The site on this target, an RlpA-like double-psi beta-barrel domain protein from Agaricomycetes, poses a problem of mixed chemistry. Glycine-rich loops offer backbone but few side chains to grip, while tyrosines, leucines and a proline lie among charged groups. A binder must cover the nonpolar patches without stranding the polar ones. All structures and outcomes described here are predictions, and none has been checked by experiment.

The target sequence is: MYALNAFFLFFVSMLVSGYAAPIRGGTGEATYYATGLGACGGVSHNTDFIVAVSLPIFNGFPGAGKNSNKNPICGKKLTAHYQGKDVTVTVVDSCPGCAKNDIDLSPSAFEKLAPLGKGRLSGVKWTLG

The starting design, a 76-residue minibinder, is: MSLRARIEELAEKEEASEELYQFLLNLAEKIEAAGEYAESYAIERLEQLAKQPLSENDRRFFEAFKKFVEEYLAEQ

Predicted complex (target, then binder):
């Protein structure tokens, strides 16, 4: 009458056996943009906490295909760190004019890191996931 | 002449908020770096910026920038 205990141990074992995806991250510059329709297919507003990533990051994300709306990076969380401040944003767009590790934030998200008048922040460290 | 240089030249004779000026410098760099996507990217970003509440001076500066982008794209 101990089959239920073995069942619980089996489920715990299954949880630890998966492959952990490597954390994607980078260090680059952050700017902001006037939001709208994004590469992930949704409409975003300047008050949302969202980000556009470079084409190398967007198109190079595992499972990316020809339909940008179906890119698995869509909806992933990105955390940006700048001079002791951070902000967590949702990937909703791509930035064709961004360098690989640069990010383009919604104005509200950028303001968590610095005043909008700064325009561009150097040395922003970010991670996906 | 690059879009960035045209914006810098415009700023010598027209007023804009520091926020708009820096924003447009950054947008110009991204348009010039967008390669085959430059036109679609610029159109989208300009349309979204046009919807923003801008002061009279900022709107005038933005309209000049918009014309610069149109001329840049026509030359590509």
């Amino acid at each position: 009458m101990y089959a239920l205990n073995a069942f619980f141990l089996f489920f715990v074992s299954m949880l630890v056996s998966g492959y952990a995806a490597p954390i994607r991250g980078g260090t680059g510059e952050a700017t902001y943009y006037a939001t709208g329709l994004g590469a992930c297919g949704g409409v975003s507003h300047n008050t949302d906490f969202i980000v556009a990533v470079s084409l190398p990051i967007f198109n190079g994300f595992p499972g990316a295909g020809k339909n940008s709306n179906k890119n698995p990076i869509c909806g992933k969380k990105l955390t940006a760190h700048y001079q002791g401040k951070d902000v967590t944003v949702t990937v909703v767009d791509s930035c064709p004019g961004c360098a690989k590790n640069d990010i383009d934030l919604s104005p509200s998200a950028f303001e968590k890191l610095a005043p909008l008048g700064k325009g561009r922040l150097s040395g922003v460290k970010w991670t996906l996931g | 002449m690059s879009l960035r240089a045209r914006i810098e030249e415009l700023a010598e004779k027209e007023e804009a908020s520091e926020e708009l000026y820096q924003f447009l410098l950054n947008l110009a760099e991204k348009i010039e770096a967008a390669g085959e996507y430059a036109e679609s990217y610029a159109i989208e970003r300009l349309e979204q910026l046009a919807k923003q509440p801008l002061s009279e001076n900022d709107r005038r500066f933005f309209e000049a920038f918009k014309k610069f982008v149109e001329e840049y794209l026509a030359e590509q």

The binder's second helix runs past target Thr31 to Tyr33, Gly97 and Arg120, while its third meets Pro96 and the loop from Tyr33 to Gly36. Each variant is made from the baseline, the best design so far, and compared with it.

Changing leucine 49 to phenylalanine ranks far lower than the starting design. The leucine, in the third helix, only grazes target Ala34, and the variant has no reliable binding pose. So light a contact does not explain the loss, although the rigid ring may need more room than is available.

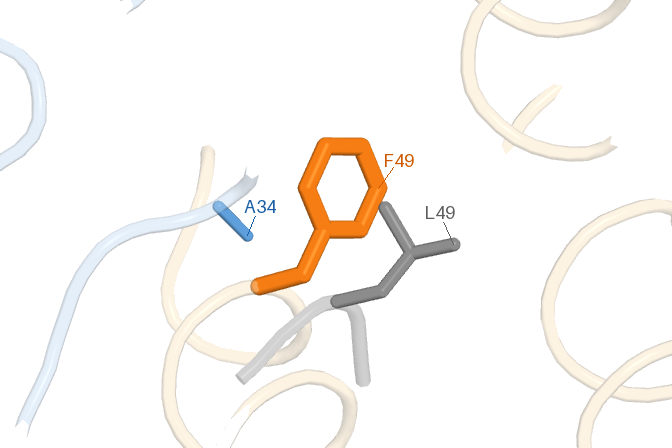
Leucine 49 to phenylalanine beside target Ala34, with the old side chain gray, the new one orange and target residues blue. Here and below, any dashes link polar atoms that lie close in one sampled model; a bond that most other predictions lack is treated as absent in the text.

Substituting alanine 33 to lysine is predicted to be advantageous, and this variant becomes the baseline. Both residues pack from the second helix against target Gly97. Lysine's longer chain may cover that loop more fully, but no new partner appears to account for the gain.

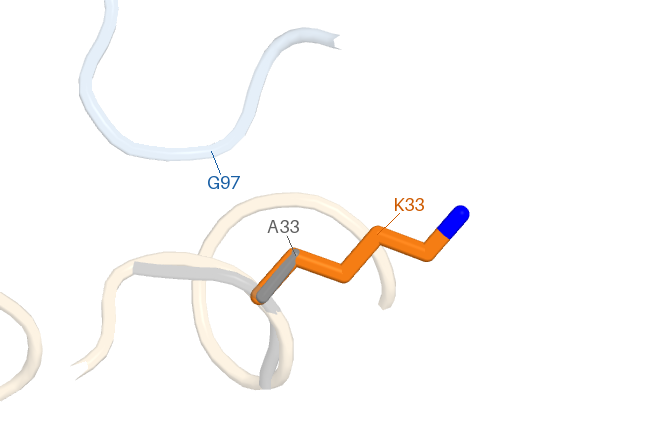
Alanine 33 to lysine near target Gly97.

The variant taking arginine 45 to tryptophan underperforms badly in silico. From the third helix, arginine packs against target Tyr33 and forms a salt bridge with Asp93. Tryptophan is bulky and cannot pair charges with the aspartate, and no dependable pose emerges.

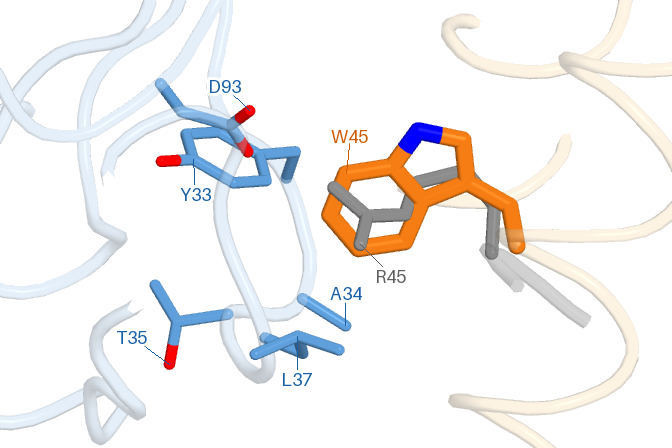
Arginine 45 to tryptophan among target Tyr33, Ala34, Thr35, Leu37 and Asp93.

With arginine 45 to methionine, the design scores far below the baseline, again without a credible pose. Methionine is slender and flexible, so bulk alone is an unlikely explanation. Both replacements remove the charged, hydrogen-bonding tip, which suggests that packing on the target's tyrosine is not enough here.

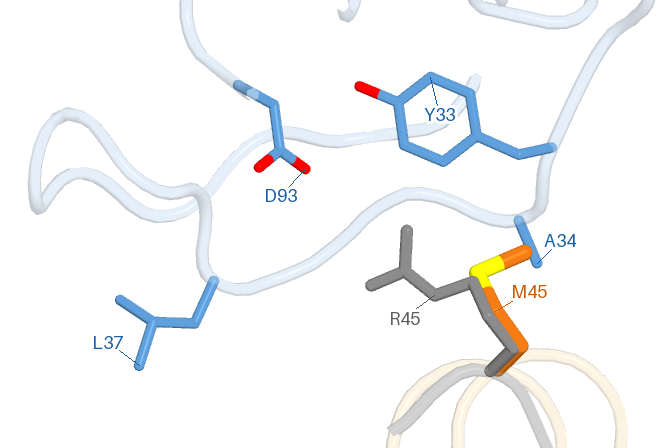
Arginine 45 to methionine, superimposed near target Tyr33, Ala34, Leu37 and Asp93.

Changing glutamate 29 to glutamine is predicted to be severely damaging. This second-helix glutamate forms a salt bridge with target Arg120, whereas the variant cannot be placed with confidence. Because glutamine keeps nearly the same shape, the negative charge is probably what matters.

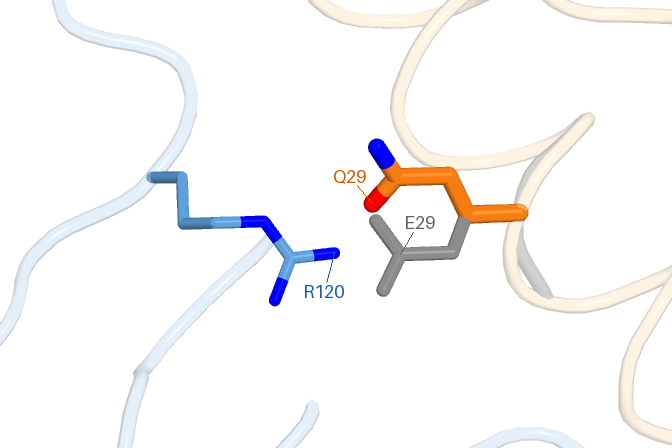
Glutamate 29 to glutamine, superimposed beside target Arg120.

Lysine 30 to phenylalanine ranks much lower. The lysine, also in the second helix, hydrogen-bonds to target Thr31, lies against Cys95 and Gly97, and forms a salt bridge with Asp104. A phenyl ring offers nonpolar surface but neither polar interaction, which may be why no convincing pose is found.

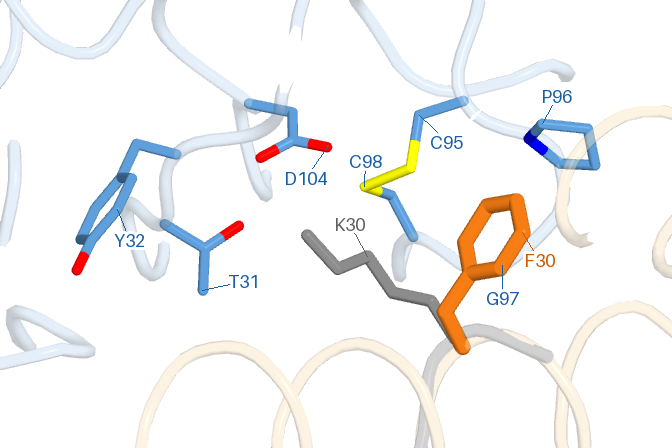
Lysine 30 to phenylalanine, superimposed among target Thr31, Tyr32, Cys95 to Cys98 and Asp104.

Substituting lysine 30 to glutamate falls far below the baseline as well, leaving the pose uncertain. Glutamate is polar, but in the same arrangement it would bring negative charge toward target Asp104. The site appears to need a cationic hydrogen-bond donor rather than polarity in general.

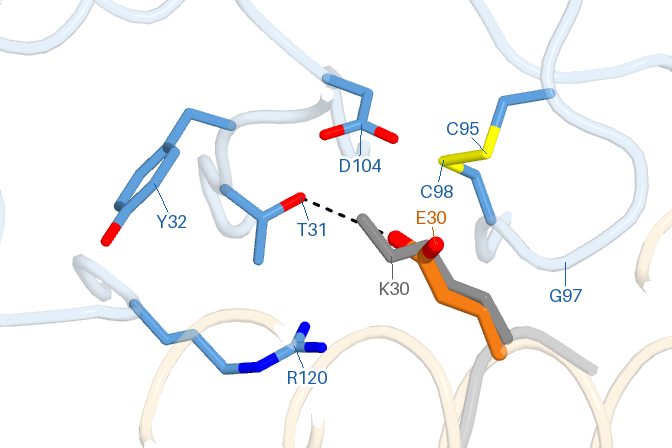
Lysine 30 to glutamate near target Thr31, Gly97, Asp104 and Arg120.

Asparagine 26 to histidine underperforms by a wide margin. In the second helix, asparagine packs against target Thr31 and Arg120 and hydrogen-bonds to Arg120 and the backbone of Gly119. Histidine touches the same residues but loses those bonds, and a new backbone hydrogen bond between binder Glu19 and target Tyr32 does not compensate. The small amide's geometry seems to matter more than contact alone.

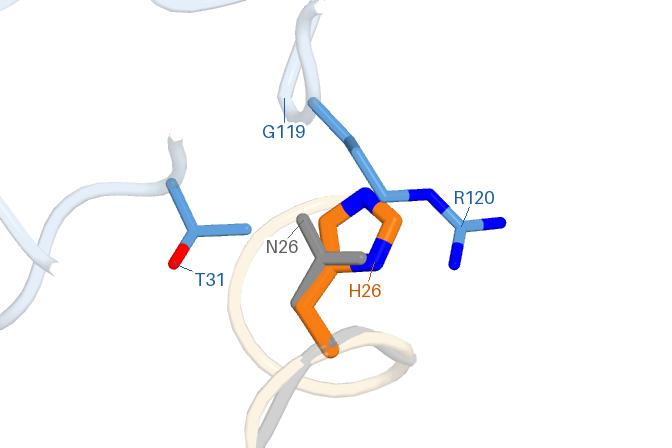
Asparagine 26 to histidine with target Thr31, Gly119 and Arg120.

Together, glutamate 18 to arginine and glutamate 44 to glutamine are predicted to be tolerated, ranking about level with the baseline, which is kept. Glu18, in the second helix, brushes target Gly117, and Glu44, in the third, brushes Gly36 and Leu37. The arginine now hydrogen-bonds to the backbone of Gly117 and the glutamine to that of Leu37. Such bonds may add little if they merely replace bonds to water.

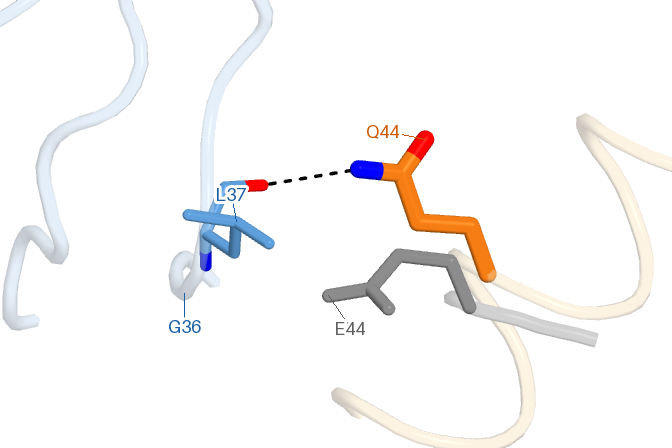
Glutamate 44 to glutamine beside target Gly36 and Leu37.

Combining lysine 30 to glycine with alanine 34 to serine scores far below the baseline and yields no trustworthy pose. Glycine removes the side chain that reaches target Thr31 and Asp104, and it also weakens helices. Serine puts a hydroxyl where the second-helix alanine rests on target Pro96. Their separate costs cannot be resolved.

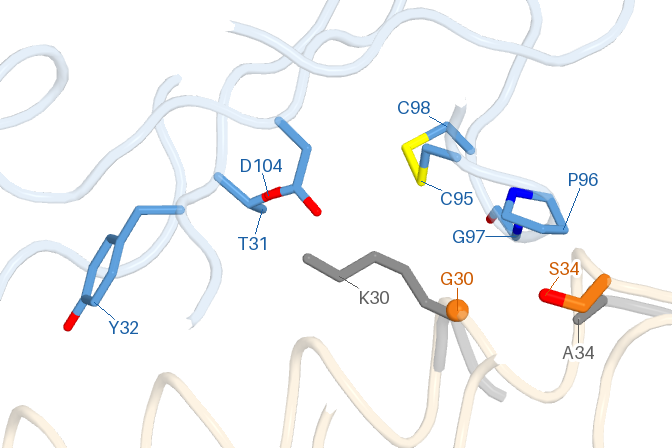
Lysine 30 to glycine and alanine 34 to serine, superimposed near target Thr31, Pro96, Gly97 and Asp104.

Alanine 34 to proline is predicted to be highly damaging. The contact with target Pro96 gives way to an uncertain pose. Proline lacks the backbone amide hydrogen that a helix uses, so it may distort the segment that presents binder Lys30 and Lys33.

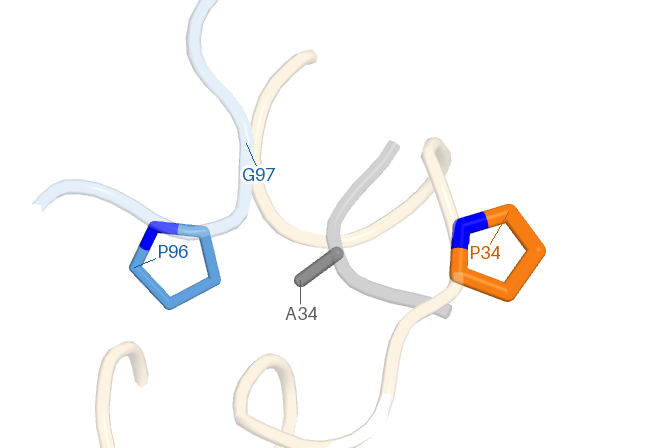
Alanine 34 to proline, superimposed beside target Pro96 and Gly97.

The pairing of lysine 30 to leucine and alanine 34 to leucine ranks far lower. The binder adopts a different pose, with Leu30 against target Tyr32, Ala34 and Pro107, and Leu34 against target Tyr32 and Leu116. These nonpolar contacts apparently fail to make up for the original salt bridge, hydrogen bond and fit against Pro96, though neither substitution can be blamed alone.

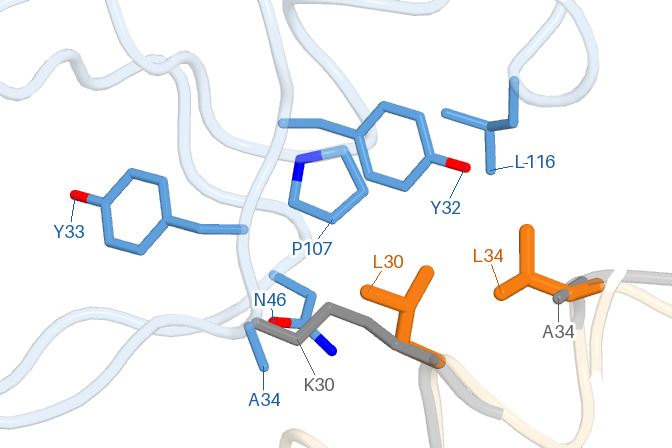
Lysine 30 to leucine and alanine 34 to leucine, superimposed near target Tyr32, Ala34, Pro107 and Leu116.

Changing lysine 33 to arginine along with alanine 34 to arginine heavily underperforms the baseline. The original residues lie against target Gly97 and Pro96, respectively, and the variant has no well-defined pose. Crowding at position 34 is plausible, but the substitution at 33 may also contribute.

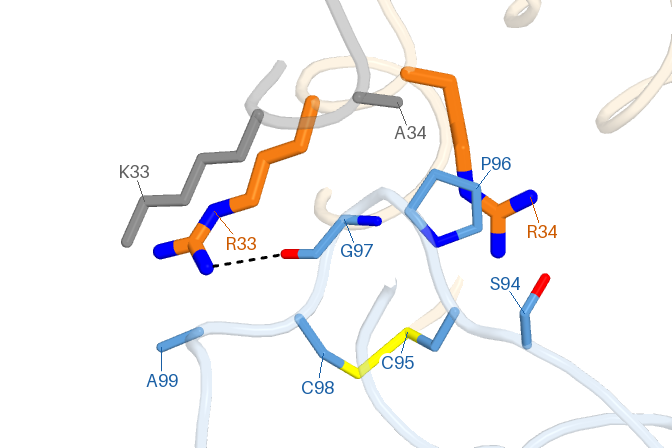
Lysine 33 to arginine and alanine 34 to arginine along target Ser94 to Ala99.

Phenylalanine 23 to leucine outperforms the baseline in silico and is carried forward. Like the ring it replaces, this second-helix leucine packs against target Tyr32 and Tyr33. Binder Glu19 gains a backbone hydrogen bond with Tyr32 and binder Gln22 meets target Gly119, while binder Asn26 and Gln48 stop packing on target Arg120 and Ala34, respectively. A smaller side chain may let the helix settle more comfortably.

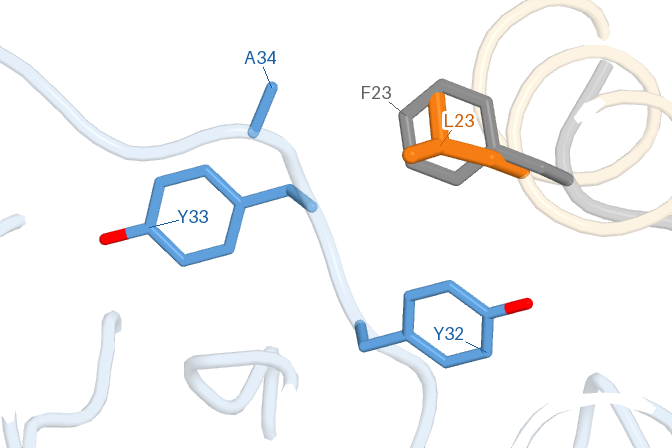
Phenylalanine 23 to leucine against target Tyr32, Tyr33 and Ala34.

Leucine 23 to histidine, together with tyrosine 41 to phenylalanine, scores above that baseline and replaces it. Histidine keeps both target tyrosines as partners and also reaches target Ala34. Phenylalanine, in the third helix, packs on target Pro96 as tyrosine did, so the hydroxyl seems dispensable. Binder Asn26 and Gln48 recover their lost packing, and Arg45 gains a salt bridge with target Asp104. The improvement cannot be assigned to either substitution alone.

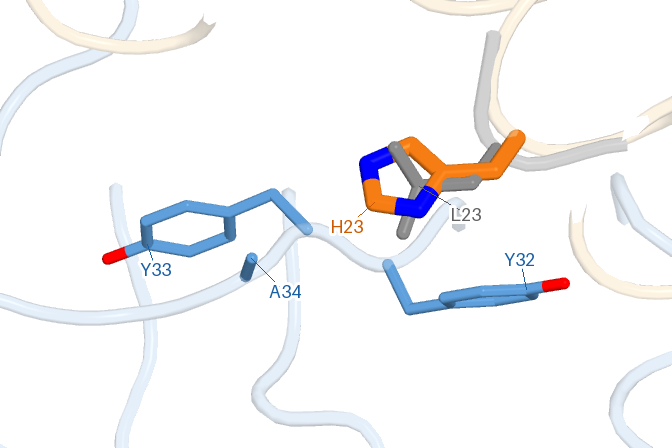
Leucine 23 to histidine against target Tyr32, Tyr33 and Ala34.

Asparagine 26 to glutamine with glutamine 48 to valine ranks much lower. The longer amide at 26 loses the hydrogen bonds to target Gly119 and Arg120, only skimming Tyr32 and Gly119. Gln48 lies along target Ala34 to Gly36 from the third helix, whereas the shorter valine scarcely reaches Thr35 and Gly36. Binder Glu18 and Lys30 also lose packing, suggesting a wider loosening that either substitution could cause.

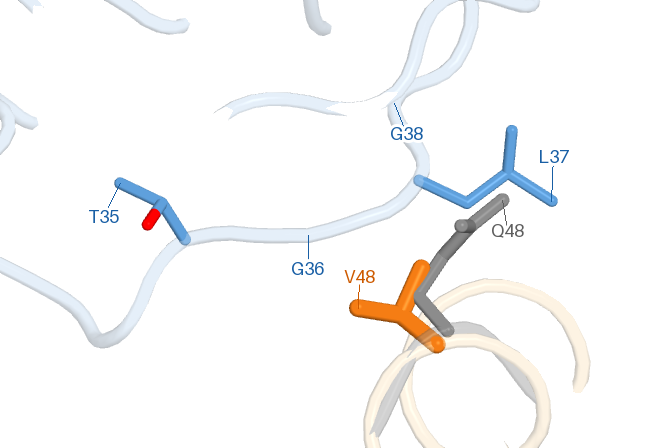
Glutamine 48 to valine, superimposed beside target Thr35 to Gly38.

The best design overall carries alanine 33 to lysine, phenylalanine 23 to histidine and tyrosine 41 to phenylalanine. It ranks far higher than the start, and its interface is predicted with confidence.

Its sequence is: MSLRARIEELAEKEEASEELYQHLLNLAEKIEKAGEYAESFAIERLEQLAKQPLSENDRRFFEAFKKFVEEYLAEQ

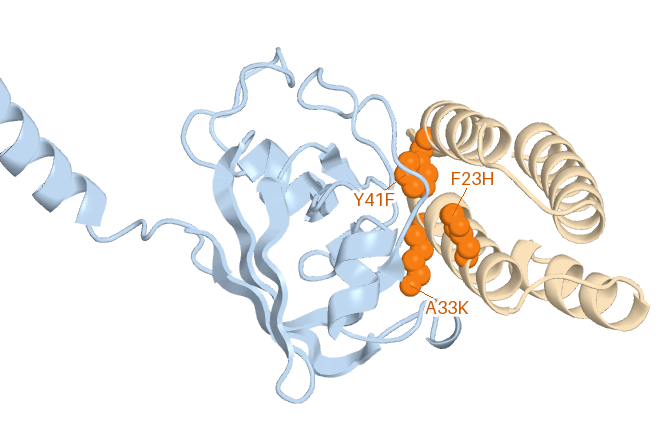
The final complex, with the target pale blue, the binder pale orange and side chains that differ from the start as orange spheres.

For this target, the predictions favor well-placed charges and a compact amide: binder Glu29 opposite target Arg120, Lys30 and Arg45 toward target Asp104, and Asn26 bonded to target Gly119 and Arg120. Around them, they favor a side chain smaller than phenylalanine at binder position 23 against the target's tyrosines, and lysine at 33 over target Gly97. The best design also keeps binder Ala34, Tyr37 and Phe41 against target Pro96, with Gln48 and Leu49 along the loop at target Ala34, although these preferences are less fully explored. The predictions argue against neutralizing or reversing the paired charges, enlarging Asn26, and placing proline at 34 or phenylalanine at 49.